# Nanobody variants against a cysteine desulfurase

Target, a cysteine desulfurase from Aerococcus (possibly one domain of it): MAYPKTAKLPGGAKVYQLHPDCKKYSLRDYHFAETKSGNFQYDQEVKPDFASARSVRLKITVDKELTGLKMNVTNQKGLKTVNVFKSDGMADFVEALDFILADMEKYQIIQVVSD

Starting nanobody, numbered sequentially along the chain: ELQLVESGGGLVQAGGSLTVSCAASGDTSSIAAMGWSRQAPGKERELVAEIIGPYVIFYADTVKGRFTISRDNAKNTLYLQMNSLKPEDTAMYYCAAKRFLPGGRVPRHWGQGTQVTVSG

Predicted starting complex, target first:
Amino acid sequence: MAYPKTAKLPGGAKVYQLHPDCKKYSLRDYHFAETKSGNFQYDQEVKPDFASARSVRLKITVDKELTGLKMNVTNQKGLKTVNVFKSDGMADFVEALDFILADMEKYQIIQVVSD
Amino acid sequence: ELQLVESGGGLVQAGGSLTVSCAASGDTSSIAAMGWSRQAPGKERELVAEIIGPYVIFYADTVKGRFTISRDNAKNTLYLQMNSLKPEDTAMYYCAAKRFLPGGRVPRHWGQGTQVTVSG
Repeated sequence: MAYPKTAKLPGGAKVYQLHPDCKKYSLRDYHFAETKSGNFQYDQEVKPDFASARSVRLKITVDKELTGLKMNVTNQKGLKTVNVFKSDGMADFVEALDFILADMEKYQIIQVVSD
Repeated sequence: ELQLVESGGGLVQAGGSLTVSCAASGDTSSIAAMGWSRQAPGKERELVAEIIGPYVIFYADTVKGRFTISRDNAKNTLYLQMNSLKPEDTAMYYCAAKRFLPGGRVPRHWGQGTQVTVSG
């Protein structure tokens, strides 16, 4: 029903909200797919570099009324939540995810409201 | 000024392969993403593939597993290798770039396009 107004990556400190100027076309332009219920889903493989065999998936869902969002990071198959901040050689994924989320901020999809 | 020039289009048989390329020149220092879109006659332009930084490669579902996007960083050249081509892949293929810009608008810079025609 109602999506939360704020979201964080699993284990992350930064808090995000939808950008106040986010529009449905902004989401489509940034590779969000519209679901059958009218919500928007971003689901992309993220690598620490193009040559890496290692990856995670960044998942962001936005409700059809553009009031809130959910965020998750999963394993490559999309089945299990991954906390990239729990170390064990995942700092390169933190860097990659931070880059993508900062890019989404520039496209007026999301904004950081605290970290 | 950023300039994008596509090349490599042509006529190919169904099941065949083709590589298109896009040379970027001019003000390339602030490019955040580069990608390929296509437009078939009577249809809206659709995103085919895009590279965002060194971290994310997006493929449209209709081309996943058949197309490979890559970039030669030394030449600022983007490639799209298209395998197992189908007649429905027939379209004008456009190179696009997105830049980091302060404030608001994030315009796409488009090339002139290169035609890919897949005969059945």

All structures and effects on binding described here come from computation rather than experiment.

## Round 1: I52F

The CDR2 replacement I52F is predicted to stabilize the complex relative to the starting design. Binder Ile52 rests against target Ile100, whereas Phe52 meets target Tyr30 and His31. The phenyl ring probably suits these aromatic neighbours by offering them a broad, flat surface. I52F is carried forward.

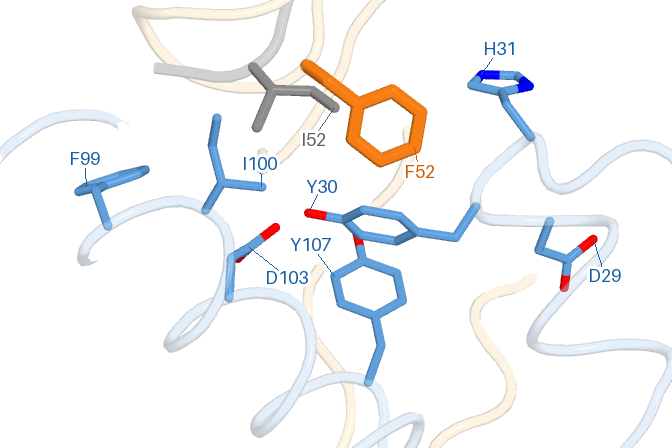
I52F with the old side chain in gray, the new one in orange and target residues, including Tyr30, His31 and Ile100, in blue. The close-ups each come from a single predicted structure, whose polar contacts are dashed; the text goes by what most predictions agree on, which may be fewer bonds.

## Round 2: I51Y

I51Y, also in CDR2, is predicted to destabilize the complex greatly compared with the best design so far. Binder Ile51 lies against target Phe50, and with tyrosine there is no reliable binding arrangement to inspect. The larger, more polar side chain may not fit the space available. Ile51 stays.

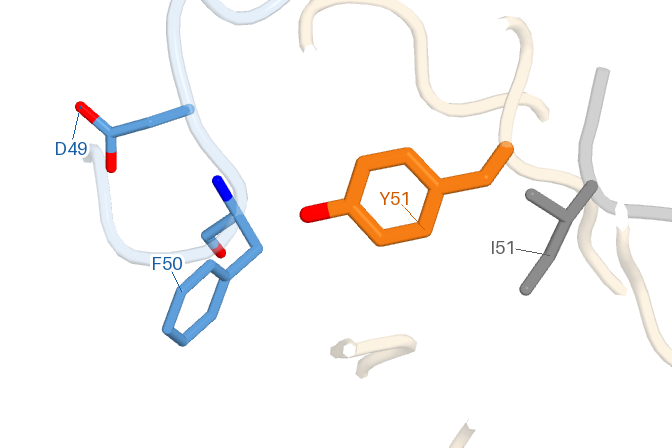
I51Y beside target Asp49 and Phe50.

## Round 3: F52R

A large destabilization is predicted for F52R in CDR2. Binder Phe52 contacts target Tyr30 and His31, but the arginine variant cannot be placed on the target with confidence. A flexible, charged chain is presumably a poor substitute for a nonpolar ring here, and Phe52 is kept.

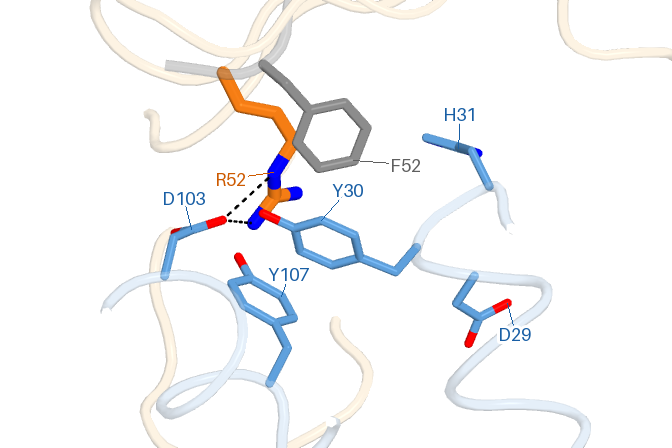
F52R with target Asp29, Tyr30, His31, Asp103 and Tyr107.

## Round 4: A32D

In CDR1, A32D is predicted to stabilize the complex. Binder Ala32 only grazes target Tyr107, while Asp32 forms a hydrogen bond with it. The benefit could come from that bond or simply from a larger side chain reaching toward the tyrosine. A32D joins I52F in the best design so far.

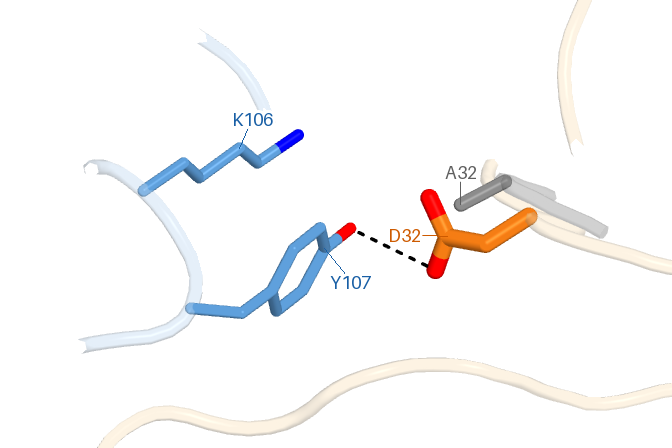
A32D near target Lys106 and Tyr107.

## Round 5: K98R/F100L

Together, the CDR3 replacements K98R/F100L are predicted to stabilize the complex. Binder Arg98 keeps the lysine's hydrogen bond to the backbone of target Asp29 and adds one to target His31, in keeping with the several donors of a guanidinium group. Binder Leu100 sits against target Tyr30 and Tyr107, as the phenylalanine does, and gains a backbone hydrogen bond to Tyr107. Binder Pro102 also comes to rest on that tyrosine. Neither replacement can be credited alone, and both are carried forward.

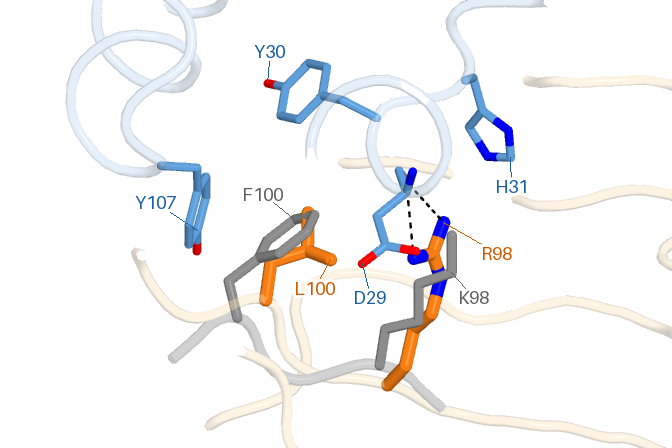
K98R/F100L with target Asp29, Tyr30, His31 and Tyr107.

## Round 6: P54L

P54L in CDR2 is predicted to destabilize the complex strongly. Binder Pro54 contacts target Phe99, whereas Leu54 meets target Asp49 and Phe50 and forms a main-chain hydrogen bond with the latter. The nanobody shifts: its Phe52 leaves target Tyr30 and His31 for Phe99 and Asp103, and its Asp32 loses the bond to target Tyr107. Proline's rigidity may hold the loop in a position worth more than the new contacts. Pro54 is retained.

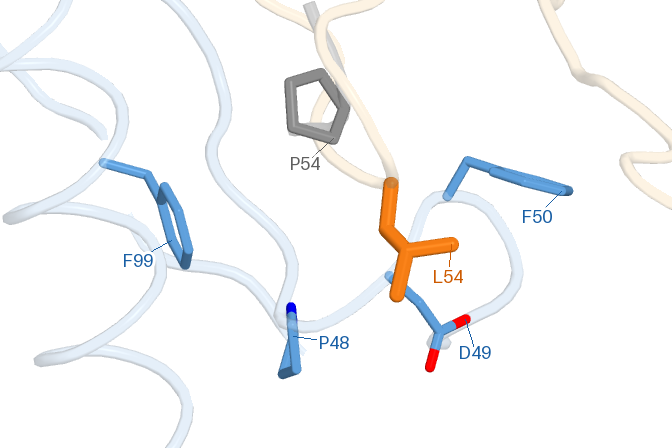
P54L among target Pro48, Asp49, Phe50 and Phe99.

## Round 7: L100N

With L100N in CDR3, the complex is predicted to be much less stable. Binder Asn100 touches and hydrogen-bonds to target Lys106, giving up the leucine's contacts with target Tyr30 and Tyr107. Binder Phe52 also loses its usual partners, and binder Asp32 approaches the like-charged target Asp103. A polar amide seems unable to replace a hydrophobic side chain against the tyrosines, so Leu100 stays.

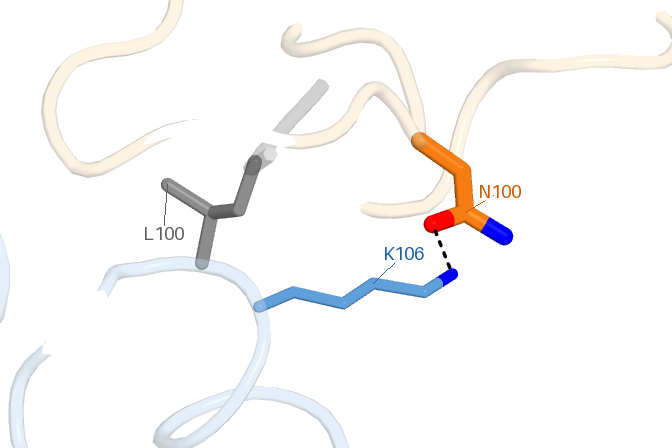
L100N near target Lys106, with the old binder laid onto the new pose.

## Round 8: Y55L/R98Y

Y55L/R98Y, spanning CDR2 and CDR3, is predicted to destabilize the complex severely. Binder Tyr55 shares a main-chain hydrogen bond with target Lys47 and covers target Pro48, Ala96, Phe99 and Ile100, while binder Arg98 bonds to target Asp29 and His31. The variant has no dependable pose. Less hydrophobic coverage, lost hydrogen bonds or both could be responsible, and neither replacement is kept.

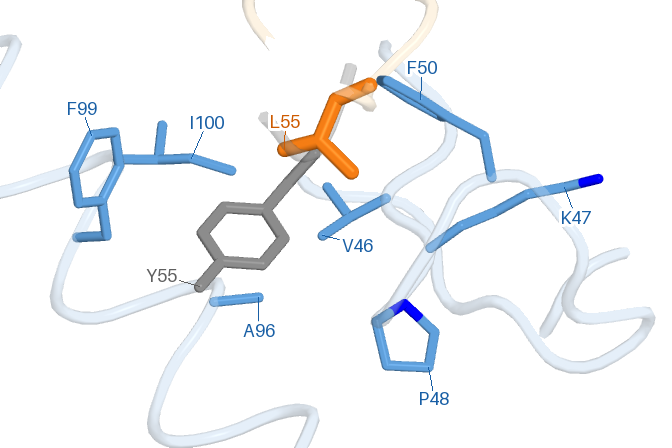
Y55L laid onto the earlier design's pose, with target residues including Lys47, Pro48, Ala96, Phe99 and Ile100.

## Round 9: D32V

D32V in CDR1 leaves predicted stability essentially unchanged. Binder Val32 only brushes target Tyr107, without the aspartate's hydrogen bond. Elsewhere, gains such as binder Phe52 reaching target Tyr107 accompany losses at binder Arg98 and Leu100. The bond from position 32 thus appears dispensable, and a side chain somewhat larger than alanine may be what counts. Asp32 remains in the best design so far.

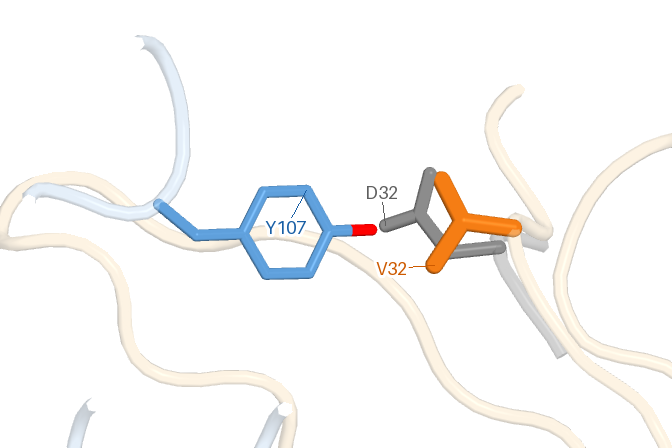
D32V beside target Tyr107.

## Round 10: E50G

The CDR2 replacement E50G is predicted to destabilize the complex greatly. Glycine removes the carboxylate with which binder Glu50 can hydrogen-bond to target His31, and no trustworthy pose emerges. That bond may be an important anchor, although glycine could also loosen the nanobody's backbone. Glu50 is kept.

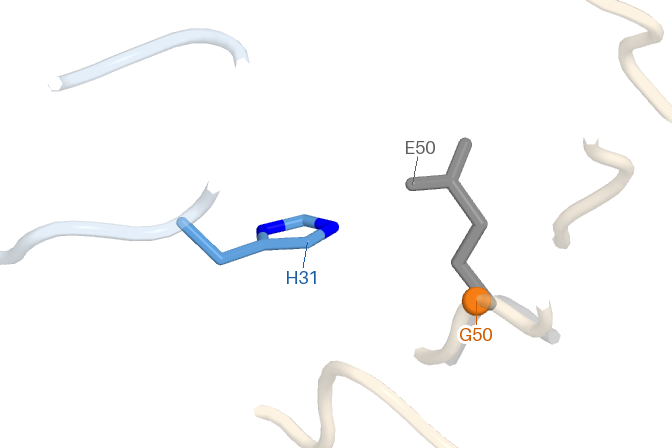
E50G laid onto the earlier design's pose, next to target His31.

## Round 11: G53N

Little change in stability is predicted for G53N in CDR2. Binder Gly53 scarcely reaches target Phe50, whereas Asn53 hydrogen-bonds to target Tyr30 and lies against Phe99. Salt bridges appear from binder Asp32 to target Lys106 and from binder Arg98 to target Asp29. However, Arg98 loses its bond to target His31, and binder Leu100 loses its contact with target Tyr30 and its backbone bond to Tyr107. Gains and losses plausibly cancel, and Gly53 stays.

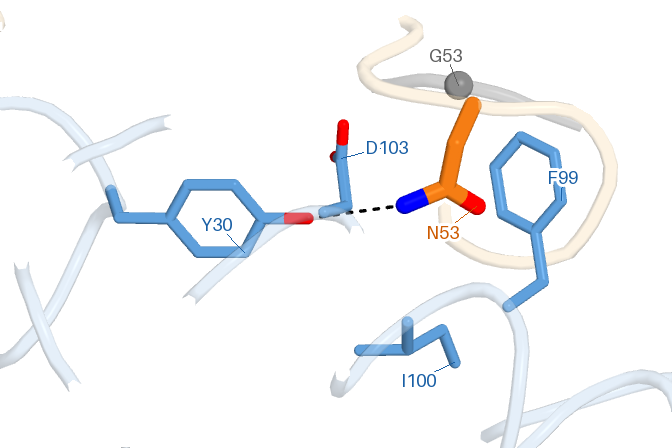
G53N with target Tyr30, Phe99, Ile100 and Asp103.

## Round 12: Y55P/G104T

Y55P/G104T, in CDR2 and CDR3, is predicted to destabilize the complex strongly. Binder Pro55 still meets target Phe99 and Ile100, but lacks the tyrosine's contacts with Pro48 and Ala96 and its main-chain bond to Lys47. Binder Thr104, like the glycine, only skims target Tyr25. Proline is smaller than tyrosine and has no backbone NH, making position 55 the likelier cause, though the effects are not separated. Both replacements are dropped.

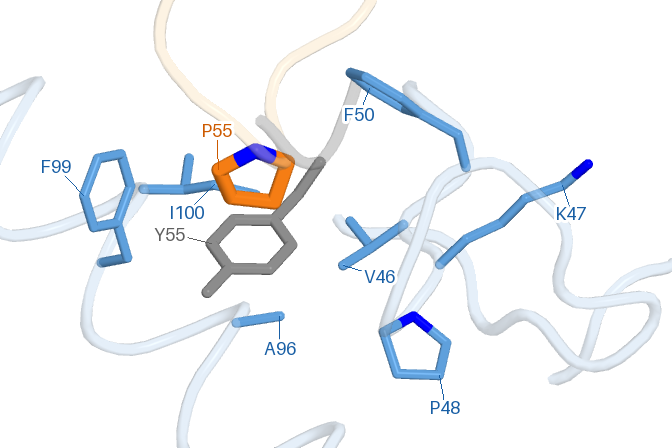
Y55P with target residues including Lys47, Pro48, Ala96, Phe99 and Ile100.

## Round 13: F58S/P102S

A much less stable complex is predicted for F58S/P102S. In CDR2, binder Phe58 lies against target His31, while Ser58 only grazes target Gln44. In CDR3, binder Pro102 contacts target Lys106 and Tyr107, while Ser102 has no consistent partner. The pose moves, taking binder Phe52 off target Tyr30 and His31. Either serine may supply too little nonpolar surface, and neither is adopted.

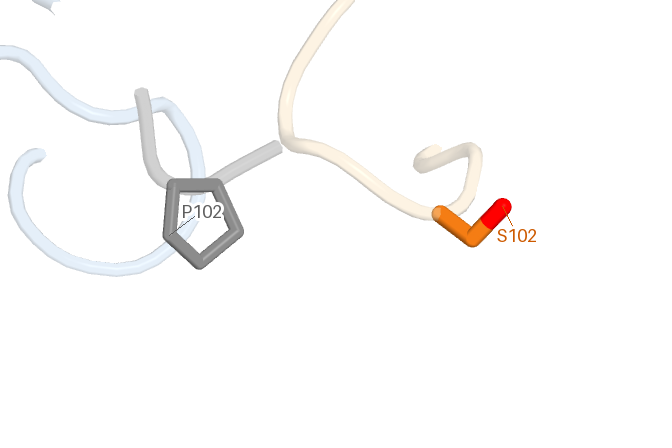
P102S with the old binder laid onto the new pose and no target residue close enough to draw.

## Round 14: V56S/I57L

The CDR2 pair V56S/I57L is predicted to destabilize the complex greatly. Binder Val56 rests on target Gln44, whereas Ser56 makes only glancing contact with target Tyr42, Phe50 and Ile100. Binder Leu57 keeps the isoleucine's contact with target Phe50. Hydrogen bonds from binder Tyr55, Arg98 and Leu100 are lost. Both original residues are β-branched and may support an extended backbone next to Tyr55, but their roles cannot be told apart. Both are retained.

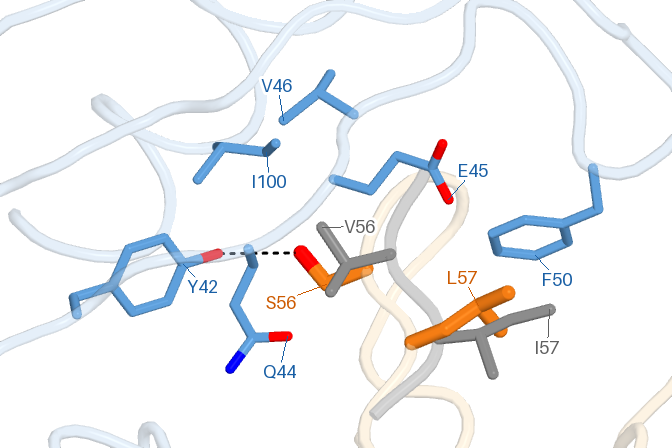
V56S/I57L with target residues including Tyr42, Gln44, Phe50 and Ile100.

## Round 15: F52Y/G104D

Combining CDR2 and CDR3 replacements, F52Y/G104D is predicted to destabilize the complex severely. Binder Tyr52 keeps target Tyr30 but exchanges His31 for contact and a hydrogen bond with Asp103. Binder Asp104 loses the glycine's faint contact with target Tyr25, and the main-chain bond between binder Tyr55 and target Lys47 disappears. This round alone cannot apportion the effect, and the pair is set aside.

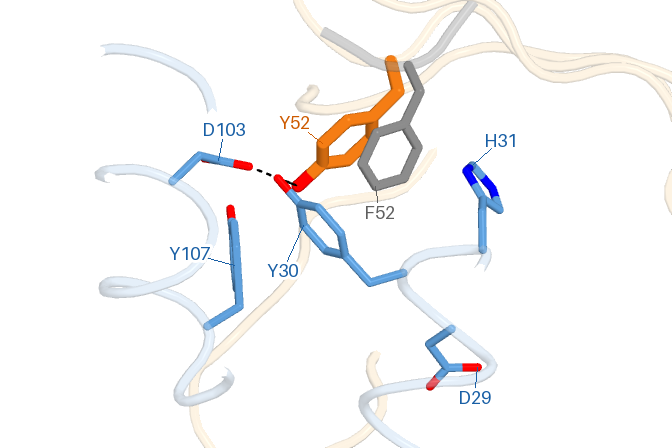
F52Y with target Asp29, Tyr30, His31, Asp103 and Tyr107.

## Round 16: G103W

G103W in CDR3 is predicted to be roughly neutral for the complex. Binder Gly103 makes a backbone hydrogen bond to target Gln108, while Trp103 has no persistent target contact. This suggests that the bond contributes little and that the position has room for bulk. Gly103 stays.

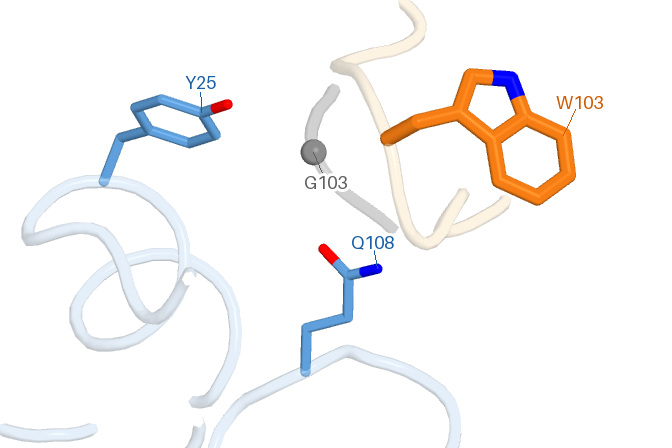
G103W near target Tyr25 and Gln108.

## Round 17: P102G

Strong destabilization of the complex is predicted for P102G in CDR3. Binder Gly102 loses the proline's contacts with target Lys106 and Tyr107. Farther away, binder Phe52 and Arg98 lose their interactions with target His31, and binder Asp32 nears the like-charged target Asp103. Proline probably supplies both nonpolar surface and loop rigidity, which would also fit the result for F58S/P102S. Pro102 is kept.

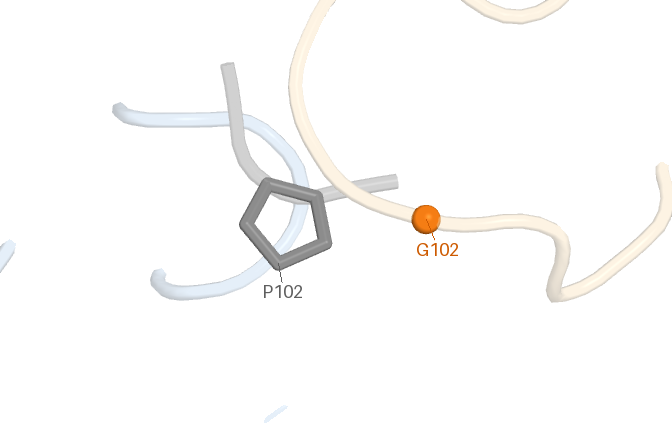
P102G with the old binder laid onto the new pose and no target residue near enough to show.

## Round 18: F52Y

On its own, F52Y in CDR2 is predicted to destabilize the complex greatly. Binder Tyr52 contacts target Tyr30 but, unlike the phenylalanine, not His31. Binder Arg98 also loses its bond to that histidine, and binder Tyr55 and Leu100 part from target Ile100 and Tyr30, respectively. The added hydroxyl appears to disturb the ring's fit, so F52Y could account for the outcome of round 15 without G104D. Phe52 stays.

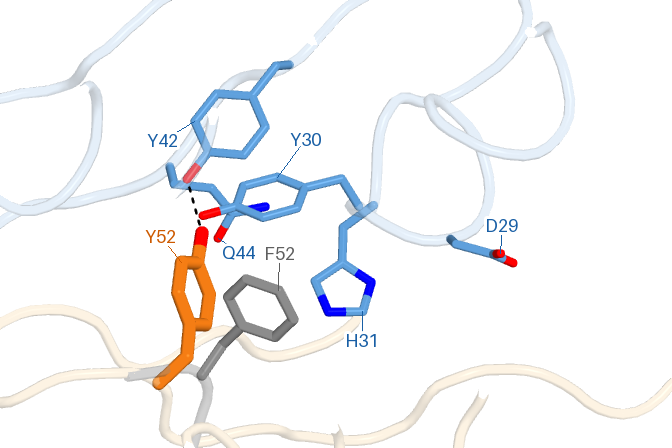
F52Y with target Asp29, Tyr30, His31, Tyr42 and Gln44.

## Final design: A32D/I52F/K98R/F100L

The best design overall has this sequence: ELQLVESGGGLVQAGGSLTVSCAASGDTSSIDAMGWSRQAPGKERELVAEIFGPYVIFYADTVKGRFTISRDNAKNTLYLQMNSLKPEDTAMYYCAARRLLPGGRVPRHWGQGTQVTVSG

Its complex is predicted to be far more stable than that of the starting nanobody, and the interface is modelled with moderate confidence.

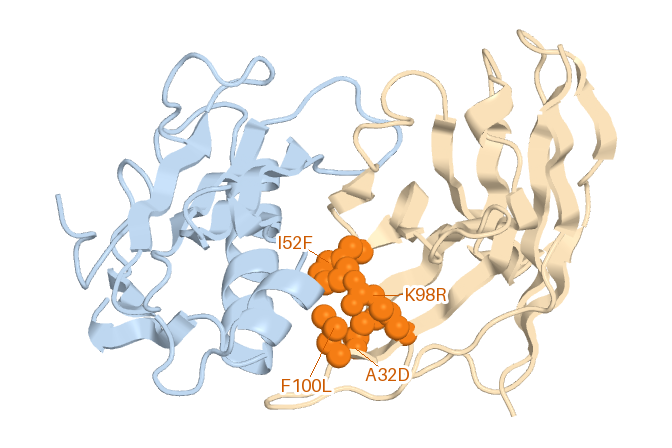
The whole final complex, with the target in pale blue, the binder in pale orange and the side chains of A32D/I52F/K98R/F100L as orange spheres.

## What the predictions favor

Around target Asp29, Tyr30 and His31, the predictions favor nonpolar rings combined with hydrogen bonding. Binder position 52 does best with phenylalanine, ahead of isoleucine and far ahead of tyrosine or arginine. Binder Glu50 and Arg98 supply the hydrogen bonds, Phe58 flanks the histidine, and Arg105 forms a salt bridge with the aspartate.

Near target Tyr107, they favor a hydrophobic residue such as leucine at binder position 100 and proline at 102. Aspartate and valine serve about equally at binder position 32. Along target residues 44 to 50 and the helix bearing Phe99, they favor keeping binder Ile51, Pro54, the large aromatic Tyr55 and the β-branched Val56 and Ile57. The evidence for binder positions 55 to 58 and 98 comes only from paired replacements.

Binder positions 53 and 103 accept asparagine and tryptophan, respectively, without predicted gain. The changes to avoid are removing either proline, stripping the side chain from Glu50, placing a bulky ring at 51 and making 52 or 100 polar. New hydrogen bonds bring no predicted benefit in variants that give up existing contacts with target Tyr30, His31 or Tyr107.